# Fitting a nanobody to a helix-turn-helix regulator

How does a binder grip a surface where oily side chains, exposed backbone and charges of both signs sit close together? Covering the oily parts tends to help, but polar groups buried along the way need partners to replace the water they lose. That is the problem posed by this site on a helix-turn-helix transcriptional regulator from Bacillaceae.

The target: MKAENILGTRLKKLRGEKGFSQKEFGAIFGLTNFQISRYEKGTANPDPDLITKFADYFEVTTDYLLGRVDERDSYISIAFEDGGKEPLSEDEKEHLEEMLKNFRETKKRWLKARGLTEDDL

The starting nanobody: QVQLVESGGGVVQAGGSLRLSCAASGSTSNIVNMAWYRQAPGNVRRLVAAINNETGYTNYEDSVRGRFTISRDNAENTVSLQMNSLKPEDTAIYYCNVHVWDPSRRRLLDSWGQGTQVTVSS

Backbone model:
């Protein structure tokens, strides 16, 4: 079987993983459940801006949503010396995001104490 | 990030009305939508009503359409839920929810209030 509606299939899968009904998912973006249903069935296509918003929400690439790649890239990956790439587990992502968040807050306070901004770096 | 404070819950007779309010504070400049969810005992938390900040479009659960009205005050970052013609099946903990776009992380983050009890007696 060919997945002729790759975008809609992947949207449905990603929405299901979050546990949202079509109405709940649509509400985030100001869309009706009928609009979401049409996107998932492939009877209508979201415009490019909306595709980007979906990708950002699900933390996947637009290439993944559009079917150009089969692998979901996380925004964070570890590259190995042999050129391989290992995606981070969900708990690893949470830890790294928390660490980066804390570092950025410390950096912001450090800059403020010196009368500097990010542009001065 | 965003802190949410709900108010307005309580006990009311069937057929009565309540107005819930939720004030958002903190990093509120990129709020994308504001919503009310509810959770009855033994059930998952489910959408009651939502309003999109960009378009003003509202979504309602079918069982509350025509009885509940969601509204927002942009200047105060406050969302309200006017609940009319209340029924015993509306009894639940009601939660305020917002989604906030974080452009530096390219992420849509959400925040939840602690909930406010609504009890409708027959």
């Amino acid at each position: 079987m060919k997945a002729e509606n790759i975008l809609g299939t992947r949207l449905k899968k990603l929405r299901g993983e979050k546990g949202f009904s079509q109405k709940e998912f649509g509400a985030i973006f100001g869309l009706t459940n009928f609009q979401i249903s049409r996107y998932e069935k492939g009877t209508a296509n979201p415009d490019p801006d909306l595709i980007t918003k979906f990708a950002d929400y699900f933390e996947v690439t637009t290439d993944y949503l559009l079917g150009r790649v089969d692998e979901r890239d996380s925004y964070i990956s570890i590259a190995f010396e042999d050129g391989g790439k290992e995606p981070l587990s969900e708990d690893e992502k949470e830890h790294l995001e928390e660490m980066l968040k804390n570092f950025r807050e410390t950096k912001k306070r450090w800059l403020k104490a010196r009368g500097l901004t990010e542009d001065d770096l | 990030q965003v802190q949410l404070v709900e108010s307005g819950g309580g006990v009311v007779q069937a057929g009565g009305s309540l107005r819930l309010s939720c004030a958002a504070s903190g990093s509120t400049s990129n709020i994308v939508n504001m919503a009310w969810y509810r959770q009855a005992p033994g059930n998952v938390r489910r959408l009651v009503a939502a309003i999109n900040n960009e378009t003003g479009y509202t979504n309602y659960e079918d069982s509350v359409r025509g009885r509940f009205t969601i509204s927002r005050d942009n200047a105060e970052n406050t969302v309200s839920l006017q609940m009319n013609s209340l029924k015993p099946e509306d009894t639940a903990i009601y939660y305020c929810n917002v989604h906030v776009w974080d452009p530096s992380r390219r992420r849509l983050l959400d925040s939840w209030g602690q909930g406010t009890q609504v009890t409708v007696s027959s």

Numbering is sequential along each chain, with no antibody scheme. The nanobody's binding loops, CDR1, CDR2 and CDR3, all reach the target, as does its framework. Each step edits the binder, building on the best design so far. All structures and binding effects here are computed estimates that await experimental testing.

## Step 1: Position 33

Does leucine in place of Asn33 make a better binder than the starting design?

Prediction: No, a far poorer one. In CDR1, Asn33 rests against the target's Ile28. Leucine might seem a natural partner for that greasy side chain, yet no reliable binding pose emerges, suggesting that this spot needs polarity or a different shape.

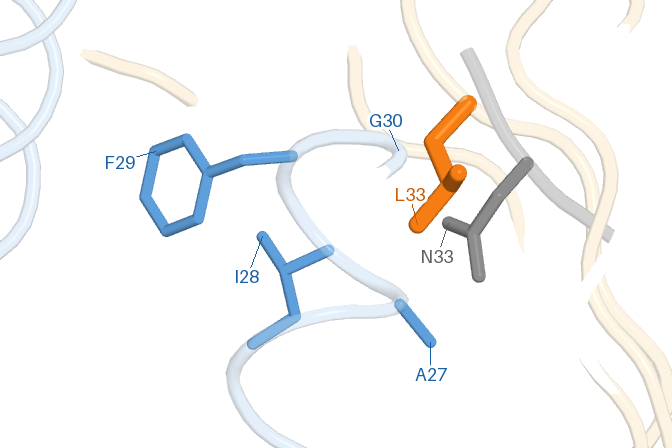
Leucine in place of Asn33 near target residues Ala27 to Gly30, with the old side chain gray, the new one orange and the target's residues blue. Here and below, any dashes link polar atoms that lie close in one sampled model; only those that persist from model to model count as bonds in the text.

## Step 2: Positions 50 and 107

What is the verdict on leucine in place of Ala50 and histidine in place of Arg107?

Prediction: Strongly detrimental. Ala50 in CDR2 grazes the target's Ala27, while Arg107 in CDR3 forms salt bridges with the target's Glu59 and Glu97. The variant cannot be placed with confidence. Leucine may crowd the interface, and mostly neutral histidine may fail to pair with the acids.

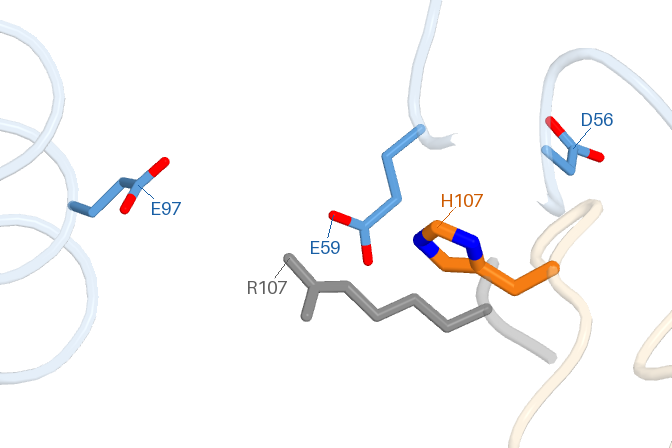
Histidine in place of Arg107, with the target's Asp56, Glu59 and Glu97.

## Step 3: Positions 59 and 107

Is serine in place of Asn59, with tyrosine in place of Arg107, a gain or a loss?

Prediction: Seemingly a large loss. Asn59 in CDR2 lies against the target's Ala27, and serine has less reach. Tyrosine cannot reproduce arginine's salt bridges. Either change could explain why the variant finds no convincing fit.

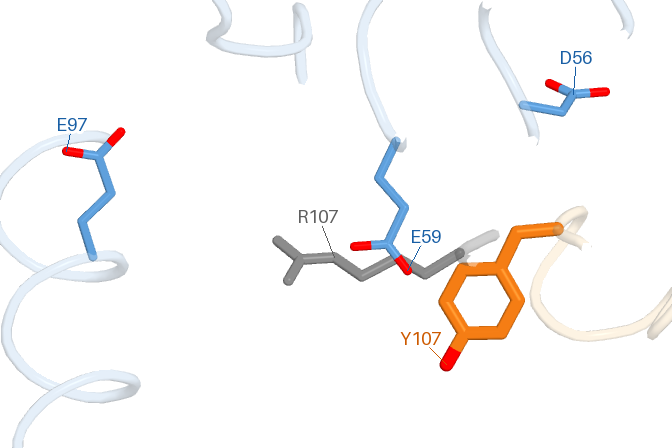
Tyrosine in place of Arg107, near the target's Asp56, Glu59 and Glu97.

## Step 4: Positions 105, 106 and 107

Does binding improve with phenylalanine in place of both Arg105 and Arg107, and valine in place of Arg106?

Prediction: No, it is far poorer. Arg105 only brushes the target's Lys101, but Arg106 pairs with its Asp56 and Arg107 with its glutamates. The pose becomes uncertain, plausibly because a greasy stretch of CDR3 now faces an acidic patch.

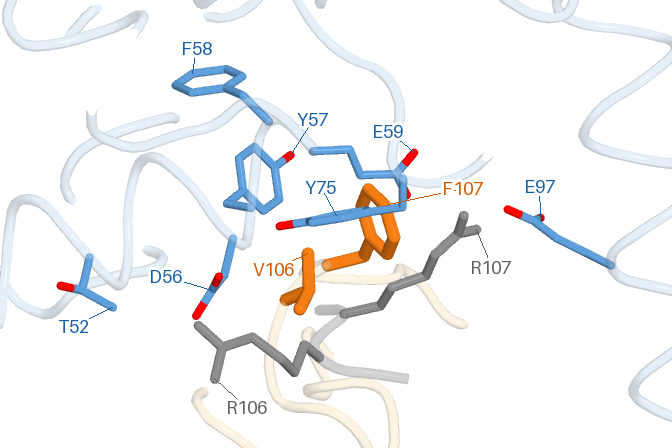
Phenylalanine in place of Arg107 and valine in place of Arg106, laid onto the earlier pose near the target's Asp56, Glu59 and Glu97.

## Step 5: Position 106

What is the verdict on glycine in place of Arg106?

Prediction: Detrimental. The salt bridge to the target's Asp56 gives way to a faint touch. Losing that pairing probably matters in this design, although glycine may also loosen the loop.

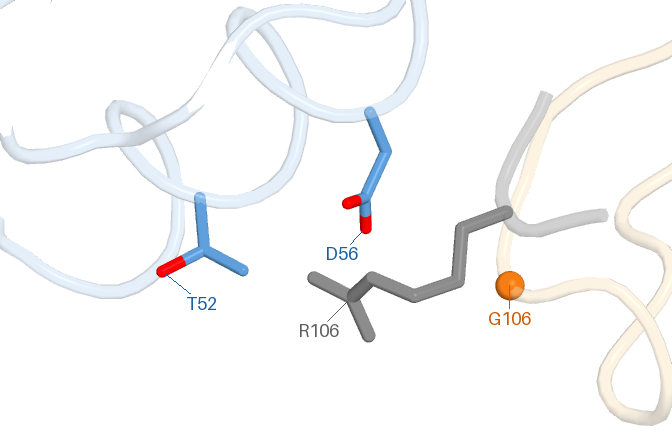
Glycine in place of Arg106, beside the target's Thr52 and Asp56.

## Step 6: Positions 32, 105 and 108

Do we gain or lose with methionine in place of Val32, tyrosine in place of Arg105 and glutamine in place of Leu108?

Prediction: Seemingly a loss. Val32 and Arg105 make only marginal contact, whereas Leu108 in CDR3 presses against the target's Tyr57. Polar glutamine may suit that ring less well, but with combined edits and no dependable pose, the cause stays open.

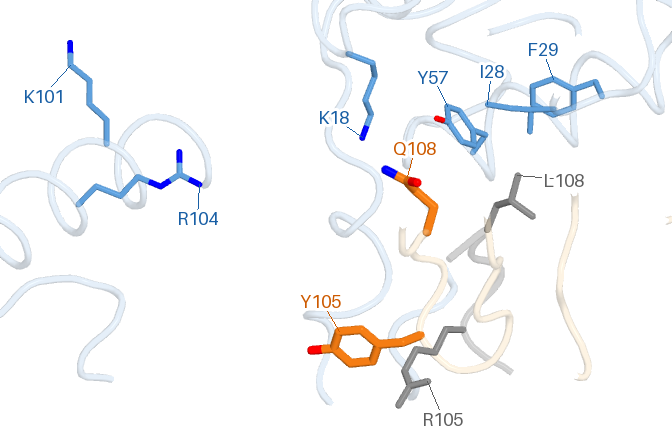
Glutamine in place of Leu108 and tyrosine in place of Arg105, with target residues including Phe29, Tyr57 and Lys101.

## Step 7: Position 55

Is the nanobody a better binder with isoleucine in place of Thr55?

Prediction: No, it is much poorer. Thr55 in CDR2 scarcely meets the target's Gly30, yet the variant has no trustworthy pose. Threonine's hydroxyl may matter, but the contacts do not explain so large an effect.

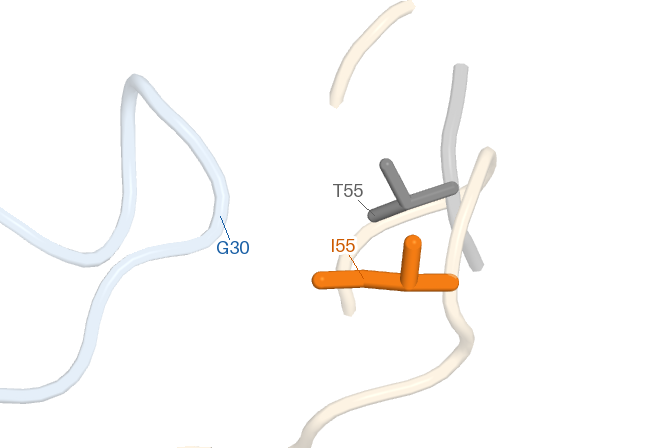
Isoleucine in place of Thr55, next to the target's Gly30.

## Step 8: Positions 33 and 108

What is the verdict on glutamine in place of Asn33 and valine in place of Leu108?

Prediction: Strongly detrimental. The original residues lean on the target's Ile28 and Tyr57, respectively, and the variant docks unconvincingly. Glutamine keeps the amide but may be too long, while valine may fall short of the ring.

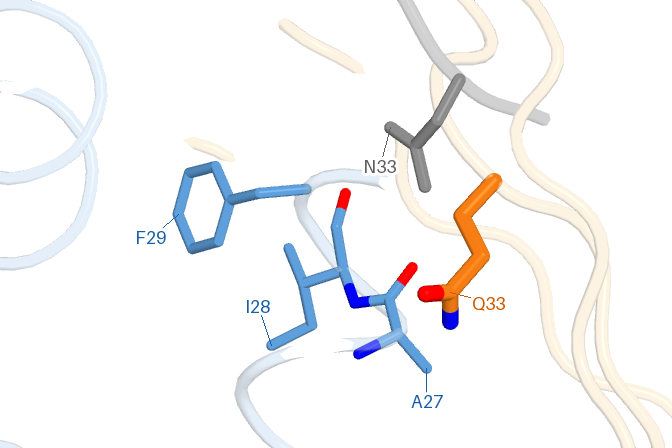
Glutamine in place of Asn33, with the target's Ala27, Ile28 and Phe29.

## Step 9: Positions 33, 57 and 107

Is glycine in place of both Asn33 and Arg107, plus leucine in place of the binder's Tyr57, a gain or a loss?

Prediction: Seemingly a heavy loss. The edits remove a side chain against the target's Ile28, a charge beside its glutamates, and a CDR2 ring covering its Gly30 and Thr32. No clear pose remains, and any of these could be responsible. The starting nanobody is still the best design so far.

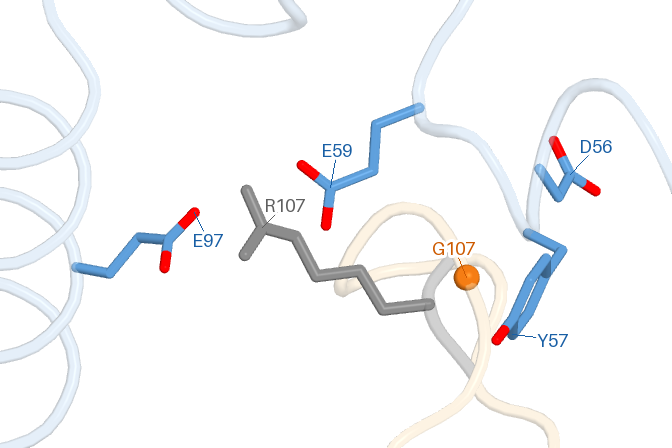
Glycine in place of Arg107, laid onto the earlier pose near the target's Asp56, Tyr57, Glu59 and Glu97.

## Step 10: Positions 107 and 108

Do lysine in place of Arg107 and methionine in place of Leu108 make a better binder?

Prediction: Yes, a better one. Lysine keeps the salt bridge to the target's Glu59, though not Glu97, and methionine still lies against the target's Tyr57. The framework's Leu47 also gains contact with the target's Lys23. Preserving positive charge and greasy bulk probably makes these swaps acceptable, but neither can take sole credit. Both carry forward.

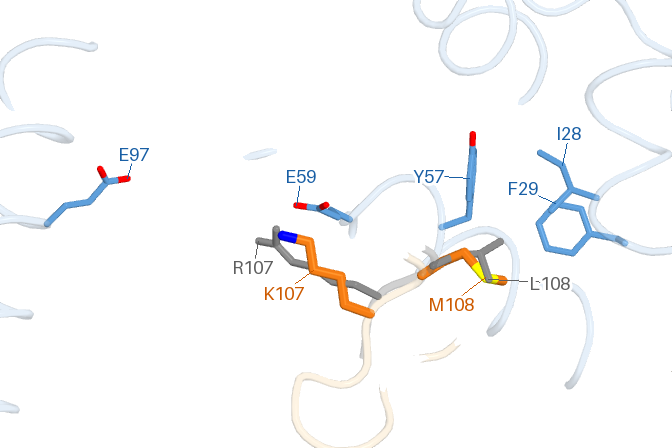
Methionine in place of Leu108 and lysine in place of Arg107, with target residues including Tyr57, Glu59 and Glu97.

## Step 11: Positions 33, 52 and 99

What is the verdict on methionine in place of Asn33, tryptophan in place of Asn52 and phenylalanine in place of His99?

Prediction: Strongly detrimental. In the best design so far, Asn33 and CDR2's Asn52 hydrogen-bond to the target's backbone at Ala27 and Ile28, respectively, while CDR3's His99 sits against Ile28. The bulkier, greasier trio yields no credible pose, perhaps through crowding and lost hydrogen bonds.

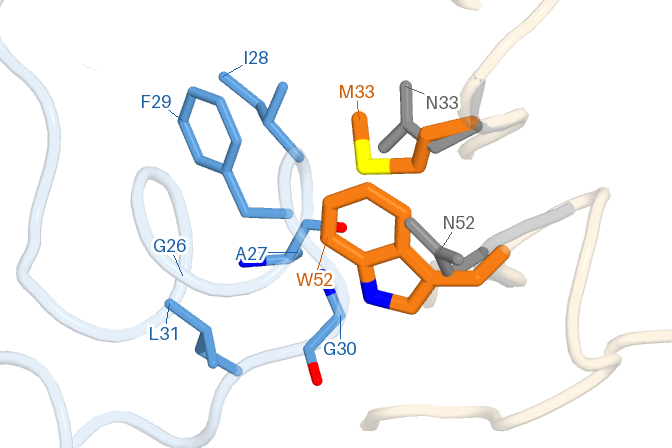
Tryptophan in place of Asn52 and methionine in place of Asn33, laid onto the earlier pose beside target residues Gly26 to Leu31.

## Step 12: Positions 33, 52 and 108

Do we gain or lose with serine in place of Asn33, glycine in place of Asn52 and leucine in place of Met108?

Prediction: Seemingly a gain. Ser33 hydrogen-bonds to the target's backbone at both Ala27 and Ile28, work the asparagines previously shared, while Gly52 just skims its Gly30. The restored Leu108 meets the target's Phe29 as well as Tyr57.

Elsewhere, the binder's Val32 settles against Phe29, and its Leu47 and Ala50 against Ala27, although Asn59 leaves Ala27 and some framework contacts with the target's Glu24 disappear. Smaller side chains may let the surfaces nest differently, but the edits cannot be separated. All three carry forward.

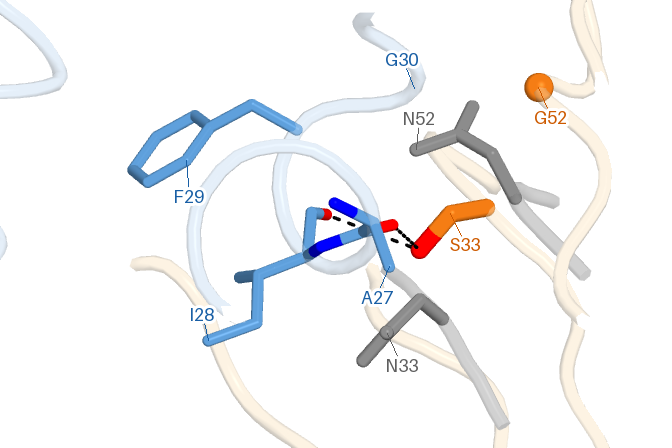
Serine in place of Asn33 and glycine in place of Asn52, beside target residues Ala27 to Gly30.

## Step 13: Position 101

Does glutamine in place of Trp101 beat the best design so far?

Prediction: Yes, it is the better binder. In CDR3, tryptophan lies against the target's Lys53 and Asp56. Glutamine keeps the Lys53 contact and hydrogen-bonds to Asp56, so an amide appears to suit this charged surface better than a large ring.

The binder's Val32 also reaches Lys53, Leu108 reaches Asp56, and Lys107 renews its salt bridge with the target's Glu59, while Arg106 loses its bridge to Asp56. Gln101 carries forward.

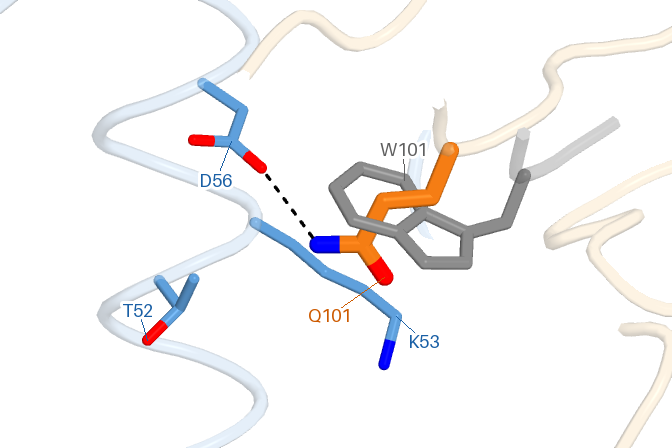
Glutamine in place of Trp101, with the target's Thr52, Lys53 and Asp56.

## Step 14: Positions 33, 57 and 59

What is the verdict on glycine in place of Ser33, phenylalanine in place of the binder's Tyr57 and serine in place of Asn59?

Prediction: Detrimental. Glycine gives up serine's hydrogen bonds to the target's backbone. Phenylalanine retains contact with the target's Gln35 but loses Thr32. Ser59 drops a hydrogen bond to the backbone of the target's Leu31 and hardly reaches its Lys23. Each loss may contribute.

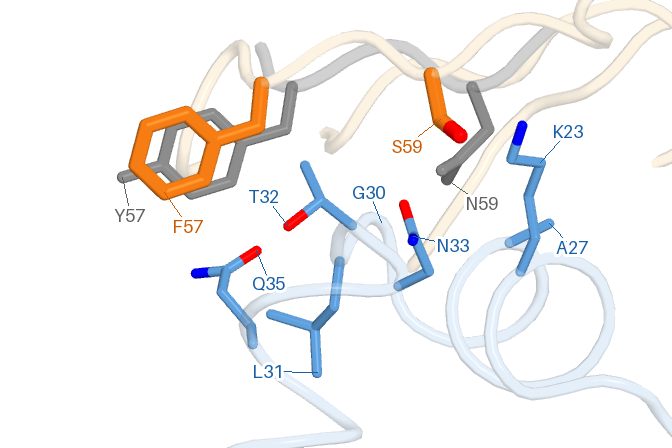
Phenylalanine in place of Tyr57 and serine in place of Asn59, with target residues including Lys23, Leu31, Thr32 and Gln35.

## Step 15: Positions 106 and 108

Is glutamine in place of Arg106, with proline in place of Leu108, a gain or a loss?

Prediction: Seemingly a loss. Neither new residue holds a lasting contact, and Gln101 loses its hydrogen bond, despite added packing by the binder's Asn59 and His99. Proline is the likelier cause, since Leu108 covers the target's Phe29, Asp56 and Tyr57, whereas Arg106 by now only grazes Asp56.

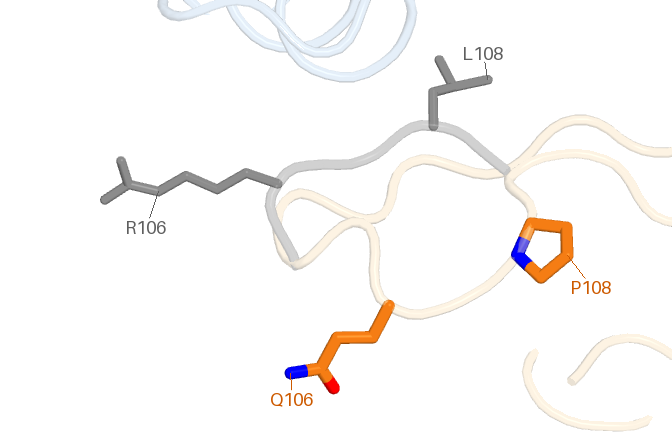
Proline in place of Leu108 and glutamine in place of Arg106, with the old binder laid onto the new pose.

## Step 16: Position 106

Does tyrosine in place of Arg106 make a better binder?

Prediction: No, they are about on par. Both side chains merely brush the target's Asp56, and a new contact between Leu108 and the target's Lys53 brings no clear benefit. With Gln101 engaging Asp56, charge at 106 seems less important than in step 5. Arginine stays.

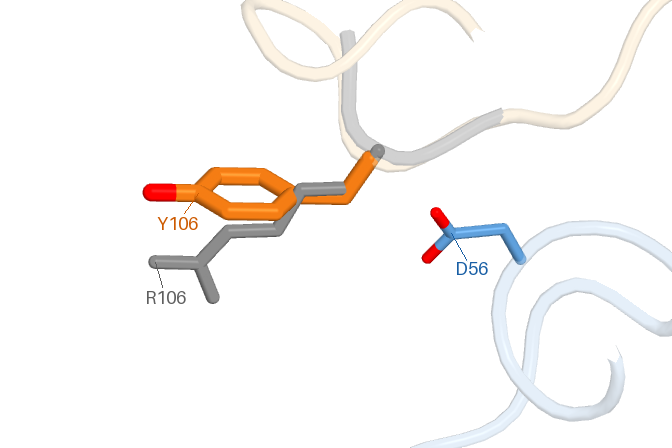
Tyrosine in place of Arg106, beside the target's Asp56.

## Step 17: Position 58

What is the verdict on serine in place of Thr58?

Prediction: Neutral. Neither residue at this CDR2 position consistently touches the target, which may explain the tolerance. The binder's Tyr57 loses contact with the target's Thr32, and Lys107 loses its salt bridge, without evident cost. Threonine stays.

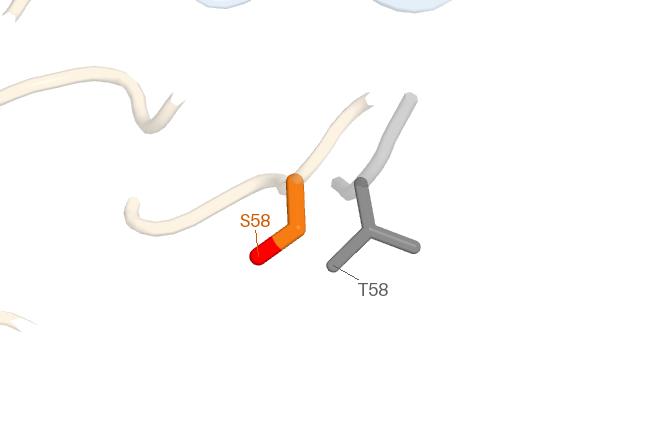
Serine in place of Thr58, with no target residue close enough to draw.

## Step 18: Positions 33 and 57

Do we gain or lose with arginine in place of Ser33 and phenylalanine in place of the binder's Tyr57?

Prediction: Seemingly a large loss. Ser33 bonds to the target's backbone and Tyr57 rests on its Thr32 and Gln35, but the variant has no reliable pose. Phenylalanine is compatible with a defined pose in step 14, so suspicion falls mainly on arginine's bulk and charge.

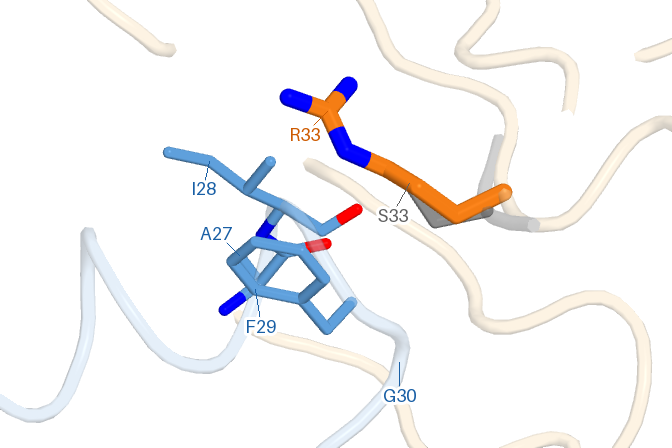
Arginine in place of Ser33, beside target residues Ala27 to Gly30.

## What this target wants

The best design overall comes from step 13: QVQLVESGGGVVQAGGSLRLSCAASGSTSNIVSMAWYRQAPGNVRRLVAAIGNETGYTNYEDSVRGRFTISRDNAENTVSLQMNSLKPEDTAIYYCNVHVQDPSRRKLLDSWGQGTQVTVSS

It carries serine in place of Asn33, glycine in place of Asn52, glutamine in place of Trp101 and lysine in place of Arg107. It is predicted to bind far better than the start, with moderate confidence in the modelled interface.

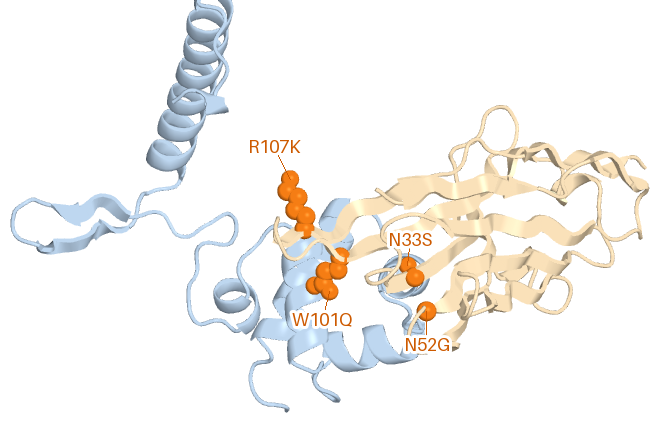
The final complex, with the target pale blue, the binder pale orange and side chains that differ from the start as orange spheres.

Along the target's backbone from Ala27 to Leu31, the predictions favor compact hydrogen-bonding side chains: the binder's Ser33, Thr55 and Asn59, accompanied by glycine at 52. Packing surrounds them, with Val32 on the target's Phe29, Leu47 and Ala50 on its Ala27, His99 on its Ile28, and Tyr57 on its Thr32 and Gln35. Position 108 appears to want a leucine-sized hydrophobic side chain against the target's Tyr57.

At the charged edges, the predictions favor glutamine at 101 for the target's Asp56 and a positive residue at 107 near its Glu59, though 107 is never edited alone and its salt bridge comes and goes. The framework's Tyr60 and Asp62, both untested, hold the target's Lys23. Positions 58 and 106 show some tolerance in the final design.

The predictions argue against bulky or greasy residues at 33, isoleucine at 55 and stripping CDR3 of its positive charge. On weaker evidence from combined edits, they also discourage glycine at 33 and a short, polar or proline residue at 108.